Student: Which surface does this binder cover? The target is a PemK/MazF family toxin from Acinetobacter.

Target sequence: MSEWKAEAGDAFFCQAGPKEHLFVVLFDPDTYPNEGYGKRLCIVSVNFTSVTIEKKIDPACIIEAGEHPFIQHQSFVLYERIQIMDHQHVCNCVNTGVYRPATKVSVELLDRIICGIQDSSFTPRKFKKLLK

Starting binder: MTKEEKLEELWNIYQLFYQPDEPLTEYRGPGTIGINEDGEAVLDDEDKEWLMKKFNLSREELEEFLKEFVEYVKKKLSQ

A model of the two together, with the target as the first chain:
């Protein structure tokens, strides 16, 4: 009877283009009420990308291969793409298979990701203010 | 799949990138569909090819579909 509920640490894949993108929910959905977004319950998420020579790396949260089952190469968090998402929409998409659920992020890794929000120079000022 | 079903599926995939309180959507690289200042969809060629295969569209059909998708996004954001 388990249902994916978009709680803090929950993760999912969204295929947008030829590759899947791994997202993680940062906070339980009732942590930051979304009164400014049409009275809808929302979540805050980020995604990851692998470290490569070609990429401009955000050093705020570096994740080594194997710290999560689906992170197979050294990666960093894309804080510049931090976003607010409609809670019901994400839950519906995961539960109907439009997005694919992934293993929950460990508490230790999630804490590092959250701490990086303020540390990163790429996090939009709007989110640094919102998530203080 | 009907056109409306294709639009809804694309919306479900890409809703992540459209904030309710920010009417302009910036193109943010591969895997995104931006909407530029002229109201046109912006995405890279690899993603266009992926959409053509996904929805069995010719290039011409894709361009018209993307125009319709921009209007679909605007409708969804006004709800």
């Amino acid at each position: 009877m388990s249902e994916w509920k978009a709680e803090a640490g929950d993760a999912f894949f969204c295929q947008a283009g030829p590759k899947e993108h791994l997202f993680v929910v940062l906070f339980d959905p009732d942590t930051y009420p979304n009164e400014g977004y049409g009275k809808r319950l929302c979540i805050v998420s980020v995604n990851f990308t692998s470290v490569t020579i070609e990429k401009k790396i955000d050093p705020a949260c570096i994740i080594e291969a194997g710290e999560h089952p689906f992170i197979q190469h050294q990666s960093f968090v894309l804080y510049e793409r931090i976003q607010i998402m409609d809670h019901q929409h994400v839950c519906n998409c995961v539960n109907t298979g439009v997005y694919r659920p992934a293993t929950k992020v460990s508490v230790e890794l999630l804490d590092r990701i959250i701490c990086g929000i303020q540390d990163s120079s790429f996090t939009p000022r709007k989110f640094k203010k919102l998530l203080k | 799949m009907t056109k409306e079903e294709k639009l809804e599926e694309l919306w479900n995939i890409y809703q992540l990138f459209y904030q309710p309180d920010e009417p302009l959507t910036e193109y943010r690289g591969p895997g995104t569909i931006g909407i530029n200042e002229d109201g046109e969809a912006v995405l890279d060629d690899e993603d266009k090819e992926w959409l053509m295969k996904k929805f069995n569209l010719s290039r011409e059909e894709l361009e018209e579909f993307l125009k319709e998708f921009v209007e679909y996004v605007k409708k969804k954001l006004s709800q």

Tutor: The binder's first helix lies against target F23, M85, H89 and Y99. The following loop passes target Y37, I84 and K126, and the second helix meets the target's Q15 to P18 stretch. Nothing here is measured in a lab; structures and outcomes alike are computed.

Student: Is this binder improved by D47R with W50D?

Tutor: It appears not; predicted binding worsens sharply, and the model cannot place the binder reliably. In the second helix, D47 only grazes the target, but W50 rests along target Q15 to P18 and hydrogen-bonds to the G17 backbone. Trading that broad ring for a small charged group is a plausible cause, though both changes come together.

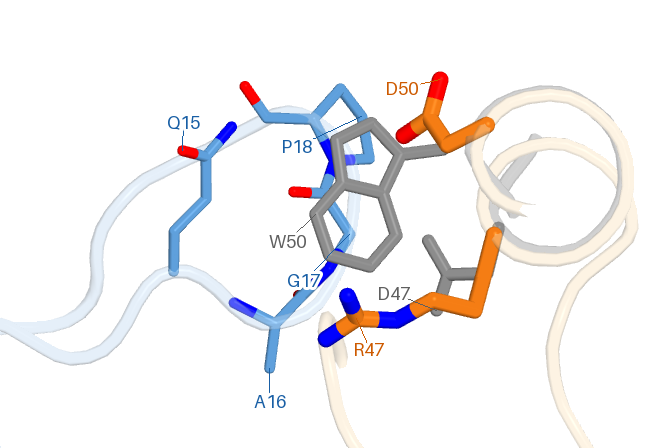
Binder W50D and D47R, laid onto the earlier pose beside target Q15 to P18, with old side chains gray, new ones orange and target residues blue. Only one of the repeated predictions is pictured each time, with dashes for its possible hydrogen bonds; the discussion ignores those that don't recur across predictions.

Student: Describe how a candidate with I13Y, D21F, E22D and R28Y binds.

Tutor: Much more weakly, by prediction, with no dependable pose. Binder I13 originally touches target A16, and E22 forms a salt bridge with target K126, while D21 and R28 are peripheral. Aspartate shortens the acid's reach and the rest add bulky rings, but no single culprit emerges.

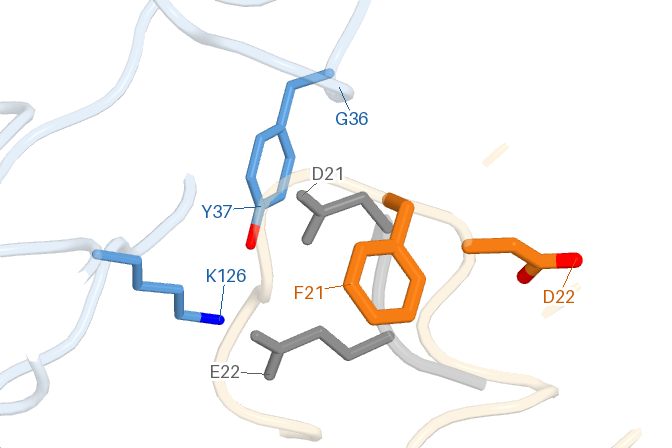
Binder D21F and E22D near target G36, Y37 and K126.

Student: Is binding enhanced by Q15M?

Tutor: Yes, greatly, in the prediction. This first-helix position gives up its hydrogen bond to target H89 but keeps packing there. Binder L16 gains a backbone hydrogen bond to target Q83, and F17 reaches target H21, though some other contacts go. Flexible, nonpolar methionine may let the helix settle better. This becomes the working design.

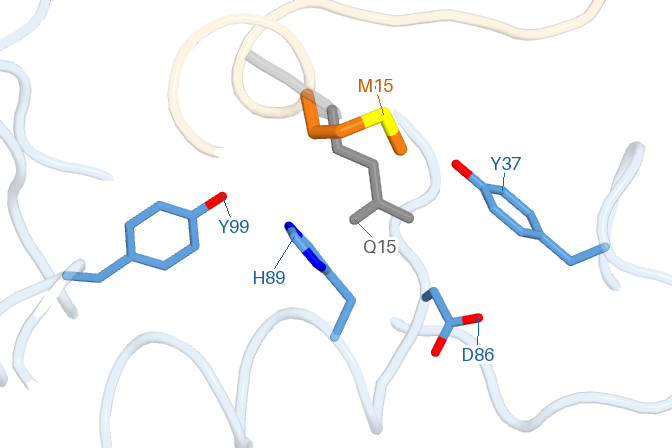
Binder Q15M among target Y37, D86, H89 and Y99.

Student: Assess whether L16Y with P20V damages binding.

Tutor: It does; predicted binding suffers badly and the placement becomes uncertain. Binder L16 sits against target C14, F23 and Y99, and P20 against target G36 and Y37. Tyrosine may suit leucine's largely nonpolar site poorly, but this pair cannot settle that.

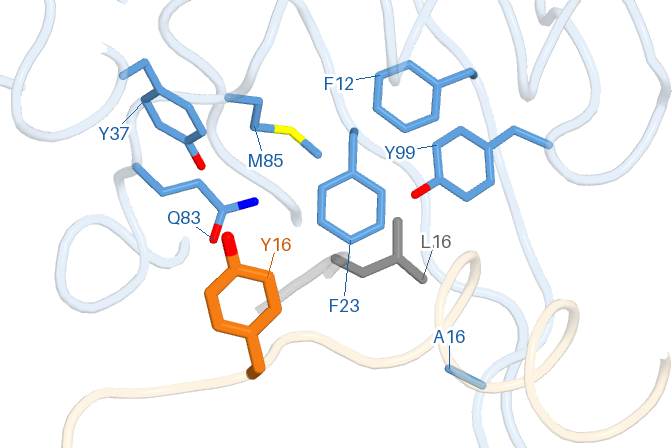
Binder L16Y, laid onto the earlier pose near target F12, F23, M85 and Y99.

Student: What is the expected outcome of L16I, F17Y, D21L and R28A?

Tutor: Likely severely impaired, with the binder shifting position. Residue 16 leaves its site, and residue 17 moves from target H21 and F23 to Q83. The binder also loses D21's salt bridge to target K126 and R28's backbone hydrogen bond to target R81.

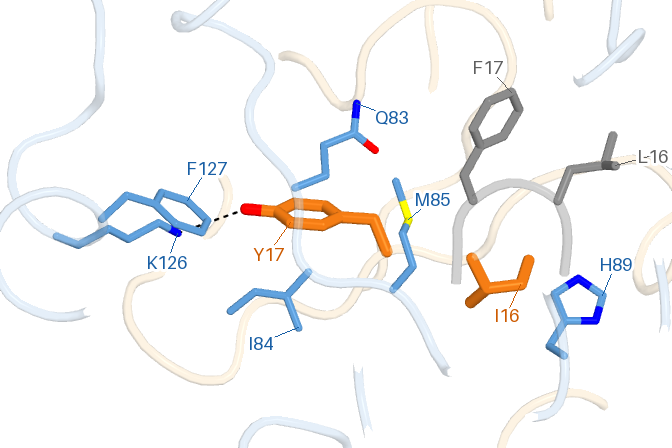
Binder L16I and F17Y near target Q83, I84, M85 and H89, with the old binder laid onto the new pose.

Student: Do N12E, F17Y, Q19L and W50F improve the binder?

Tutor: It appears not; predicted binding collapses, leaving no trustworthy pose. All these binder positions touch the target: N12 at H89, C93, V98 and Y99, F17 at H21 and F23, Q19 at Q83, and W50 around G17. Phenylalanine lacks tryptophan's hydrogen-bond donor, one possible cost among several.

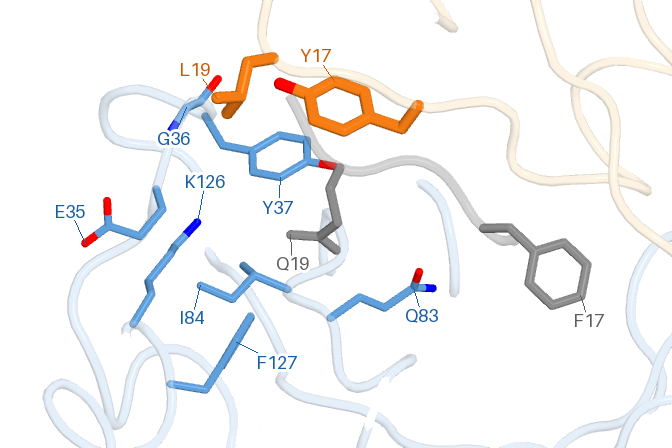
Binder F17Y and Q19L, laid onto the earlier pose near target Y37, Q83 and I84.

Student: How does I13L with Y18H compare with the working design?

Tutor: It is predicted to bind far more weakly. Leucine only brushes target A16, where isoleucine packs, and loop position 18 stays marginal. Binder M15 loses target H89 and F17 loses target H21, suggesting that the first helix sits less well.

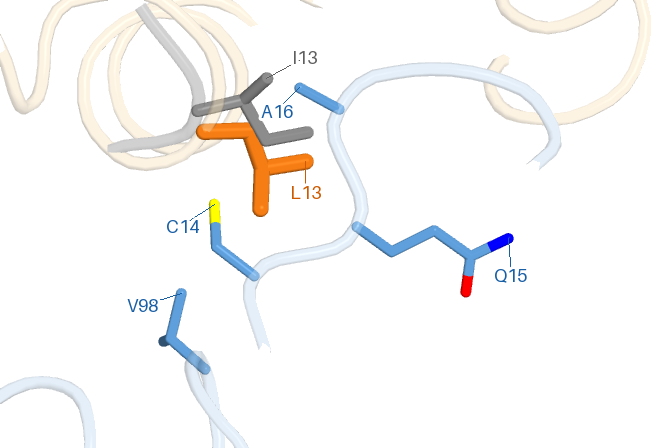
Binder I13L beside target C14, Q15, A16 and V98.

Student: Does D47M enhance binding?

Tutor: No, predicted binding is greatly diminished, and no reliable pose remains. Binder D47 hardly reaches target G17 and P18, so its contacts do not explain the loss.

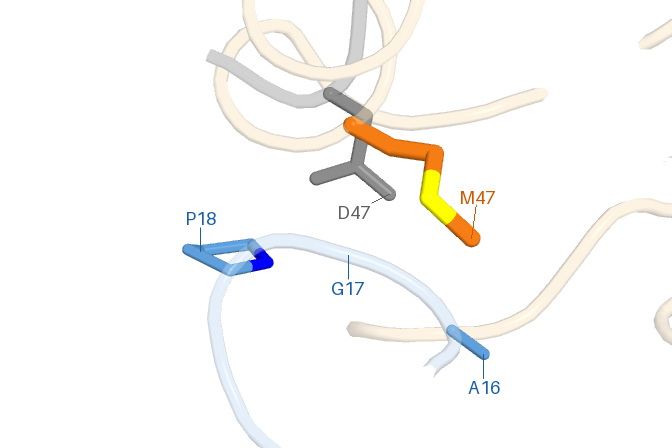
Binder D47M near target A16, G17 and P18.

Student: Do W11Y, Q19S, P20V and D47W damage binding?

Tutor: They don't; predicted binding improves. Binder S19 hydrogen-bonds to the backbone of target I84. V20 leaves proline's place by target G36 and Y37, packs against I84 and M85, and pairs backbone to backbone with I84. Unlike proline, valine has a backbone NH, which may help it join this strand edge. Binder W47 covers target A16 and G17, while Y11 just skims H89. The credit cannot be divided, and the whole set enters the working design.

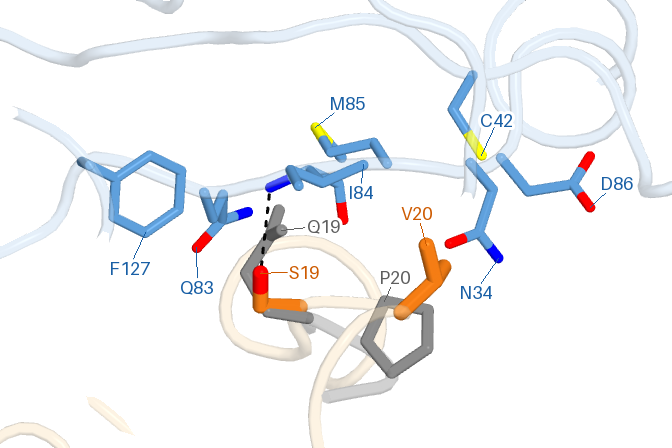
Binder P20V and Q19S beside target Q83 to D86, with the old binder laid onto the new pose.

Student: Report the expected outcome of L24I with E26K.

Tutor: Likely improved, so both carry forward. Neither loop position holds a lasting target contact before or after, although binder W47 now also reaches target P18. Any benefit is presumably indirect, perhaps through loop shape or charge.

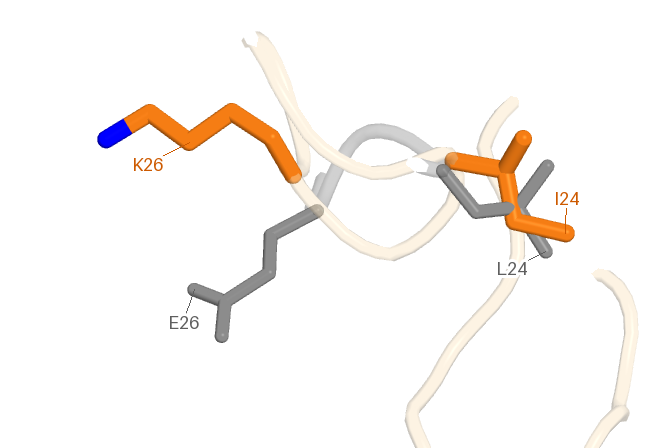
Binder L24I and E26K, with no target residue close enough to draw.

Student: Is the binder improved by L16F, S19V, V20Y and P30Q?

Tutor: It appears not; predicted binding worsens drastically, with no convincing pose. Phenylalanine enlarges the side chain nestled among target F12, C14, F23 and Y99, and valine removes serine's hydroxyl near target I84. Binder V20 and P30, which hydrogen-bond through their backbones to target I84 and R81, change too, so the cause stays open.

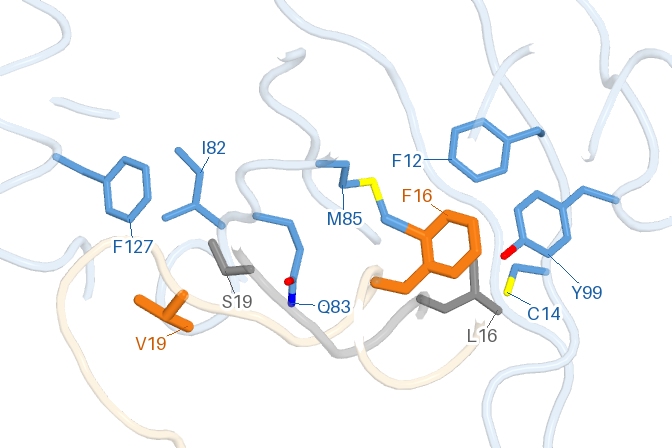
Binder L16F and S19V near target F12, C14, Q83, M85 and Y99.

Student: Describe binding with D21L, E22H, W47M and W50N.

Tutor: It is modelled as far weaker, and the binder finds no dependable position. The candidate removes the acids paired with target K126 and the tryptophans covering target A16 to P18. Either loss could matter.

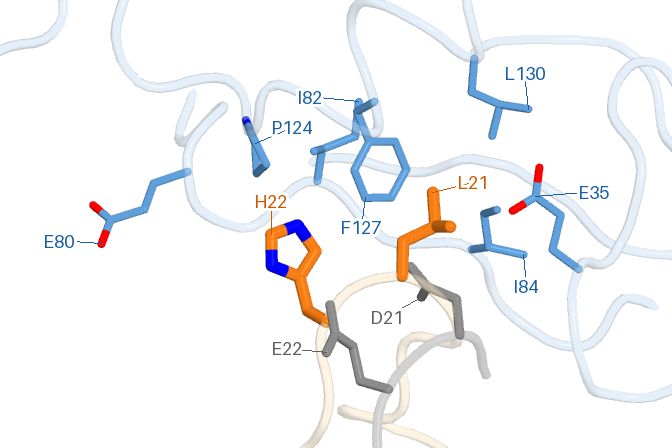
Binder D21L and E22H near target I84, P124, F127 and L130.

Student: Is binding enhanced by I13L, Y18F, D21E and G29I?

Tutor: No, it falls steeply in the prediction. Yet binder L13 still touches target A16, E21 keeps the salt bridge to target K126, and positions 18 and 29 remain peripheral. Binder R28 loses its backbone hydrogen bond to target R81, possibly because replacing the neighboring glycine restricts the loop. The contacts explain little of so large a drop.

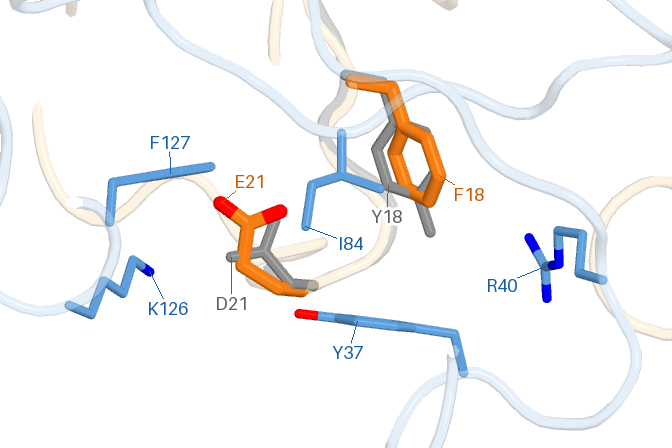
Binder D21E and Y18F near target Y37, I84, K126 and F127.

Student: Assess whether L16Y alone damages binding.

Tutor: It does; predicted binding suffers heavily. Tyrosine keeps leucine's partners, adds target F13 and H21, and hydrogen-bonds to the backbones of target C14 and H21. Extra contacts therefore need not mean a better fit. Since every candidate replacing L16 fares badly, the site seems to prefer leucine's particular shape.

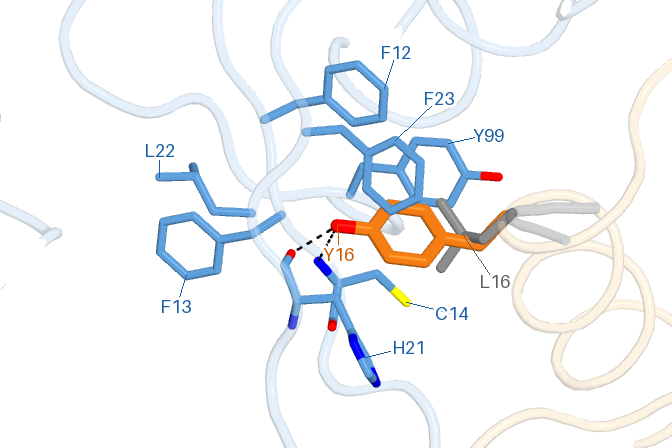
Binder L16Y among target F12, F13, C14, H21, F23 and Y99.

Student: What is expected from S19I with W50L?

Tutor: Binding is likely impaired. Isoleucine stays against target Q83 but loses the hydrogen bond to I84. Leucine retains target G17 and P18 but gives up Q15, A16 and the hydrogen bond to G17. Binder D21 also switches from target K126 to R40. The lost bonds to the target's backbone plausibly contribute.

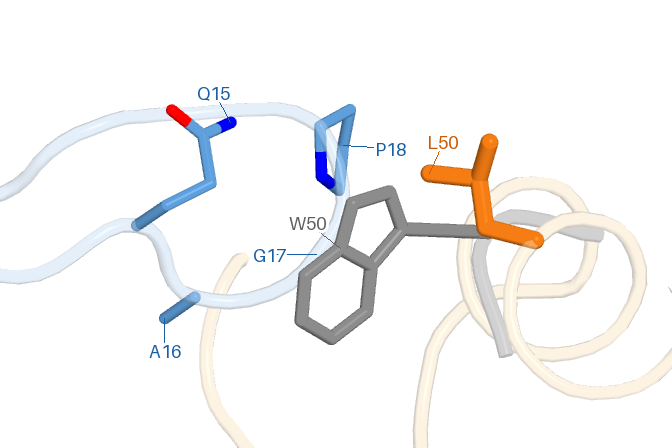
Binder W50L beside target Q15 to P18.

Student: Does E22G improve the binder?

Tutor: It appears not; predicted binding worsens. Glycine loses the salt bridge to target K126 and offers no contact in its place. It may also loosen the loop.

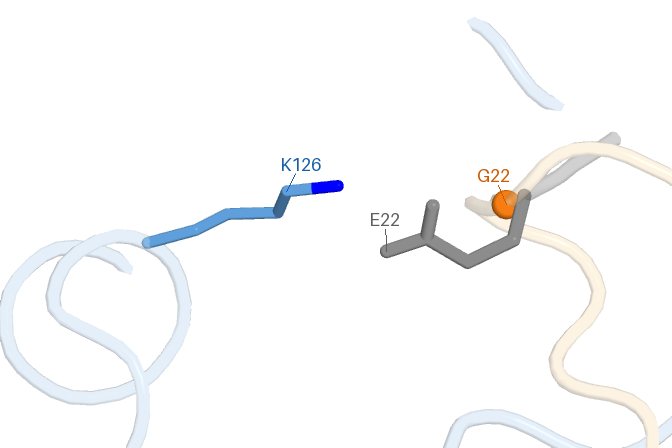
Binder E22G near target K126.

Student: How does E22Y compare with the working design?

Tutor: It is predicted to bind about equally well, so E22 stays. Tyrosine packs against target K126 instead of forming a salt bridge. Taken with glycine, this suggests that contact with the lysine matters more here than negative charge.

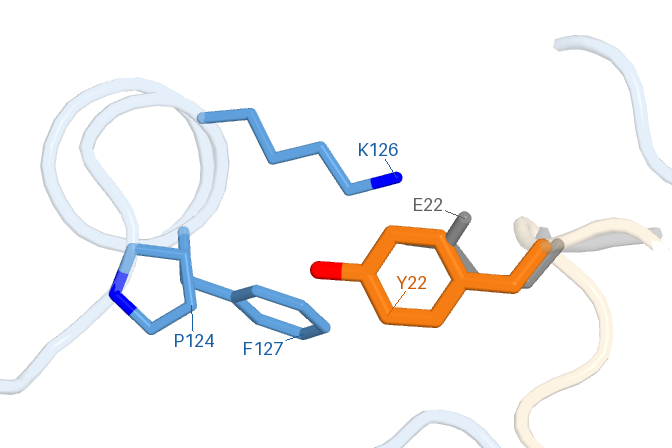
Binder E22Y near target P124, K126 and F127.

Student: Which design is best overall?

Tutor: The one carrying W11Y, Q15M, Q19S, P20V, L24I, E26K and D47W. Its predicted binding is far better than the start's, and its interface is modelled with confidence.

Final binder: MTKEEKLEELYNIYMLFYSVDEPITKYRGPGTIGINEDGEAVLDDEWKEWLMKKFNLSREELEEFLKEFVEYVKKKLSQ

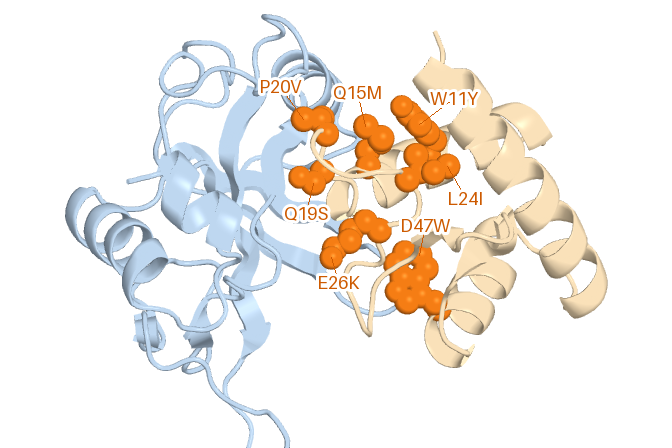
The whole final complex, with the target pale blue, the binder pale orange and side chains that differ from the start as orange spheres.

Student: What does this target want from a binder?

Tutor: In the first helix, the predictions favor methionine at 15 against target H89 and leucine at 16 among target F12, C14, F23 and Y99. In the loop, they favor a small hydrogen-bonding residue at 19 and valine at 20 along target I84, an acid at 21, and glutamate or tyrosine at 22 against target K126. In the second helix, they favor broad tryptophan rings at 47 and 50 over target A16 to P18. The support for 19, 20, 21 and those tryptophans comes from grouped changes, so it is less certain. The clearest things to avoid are tyrosine at 16, glycine at 22 and methionine at 47, and every candidate that shrinks W50 is also predicted to bind worse.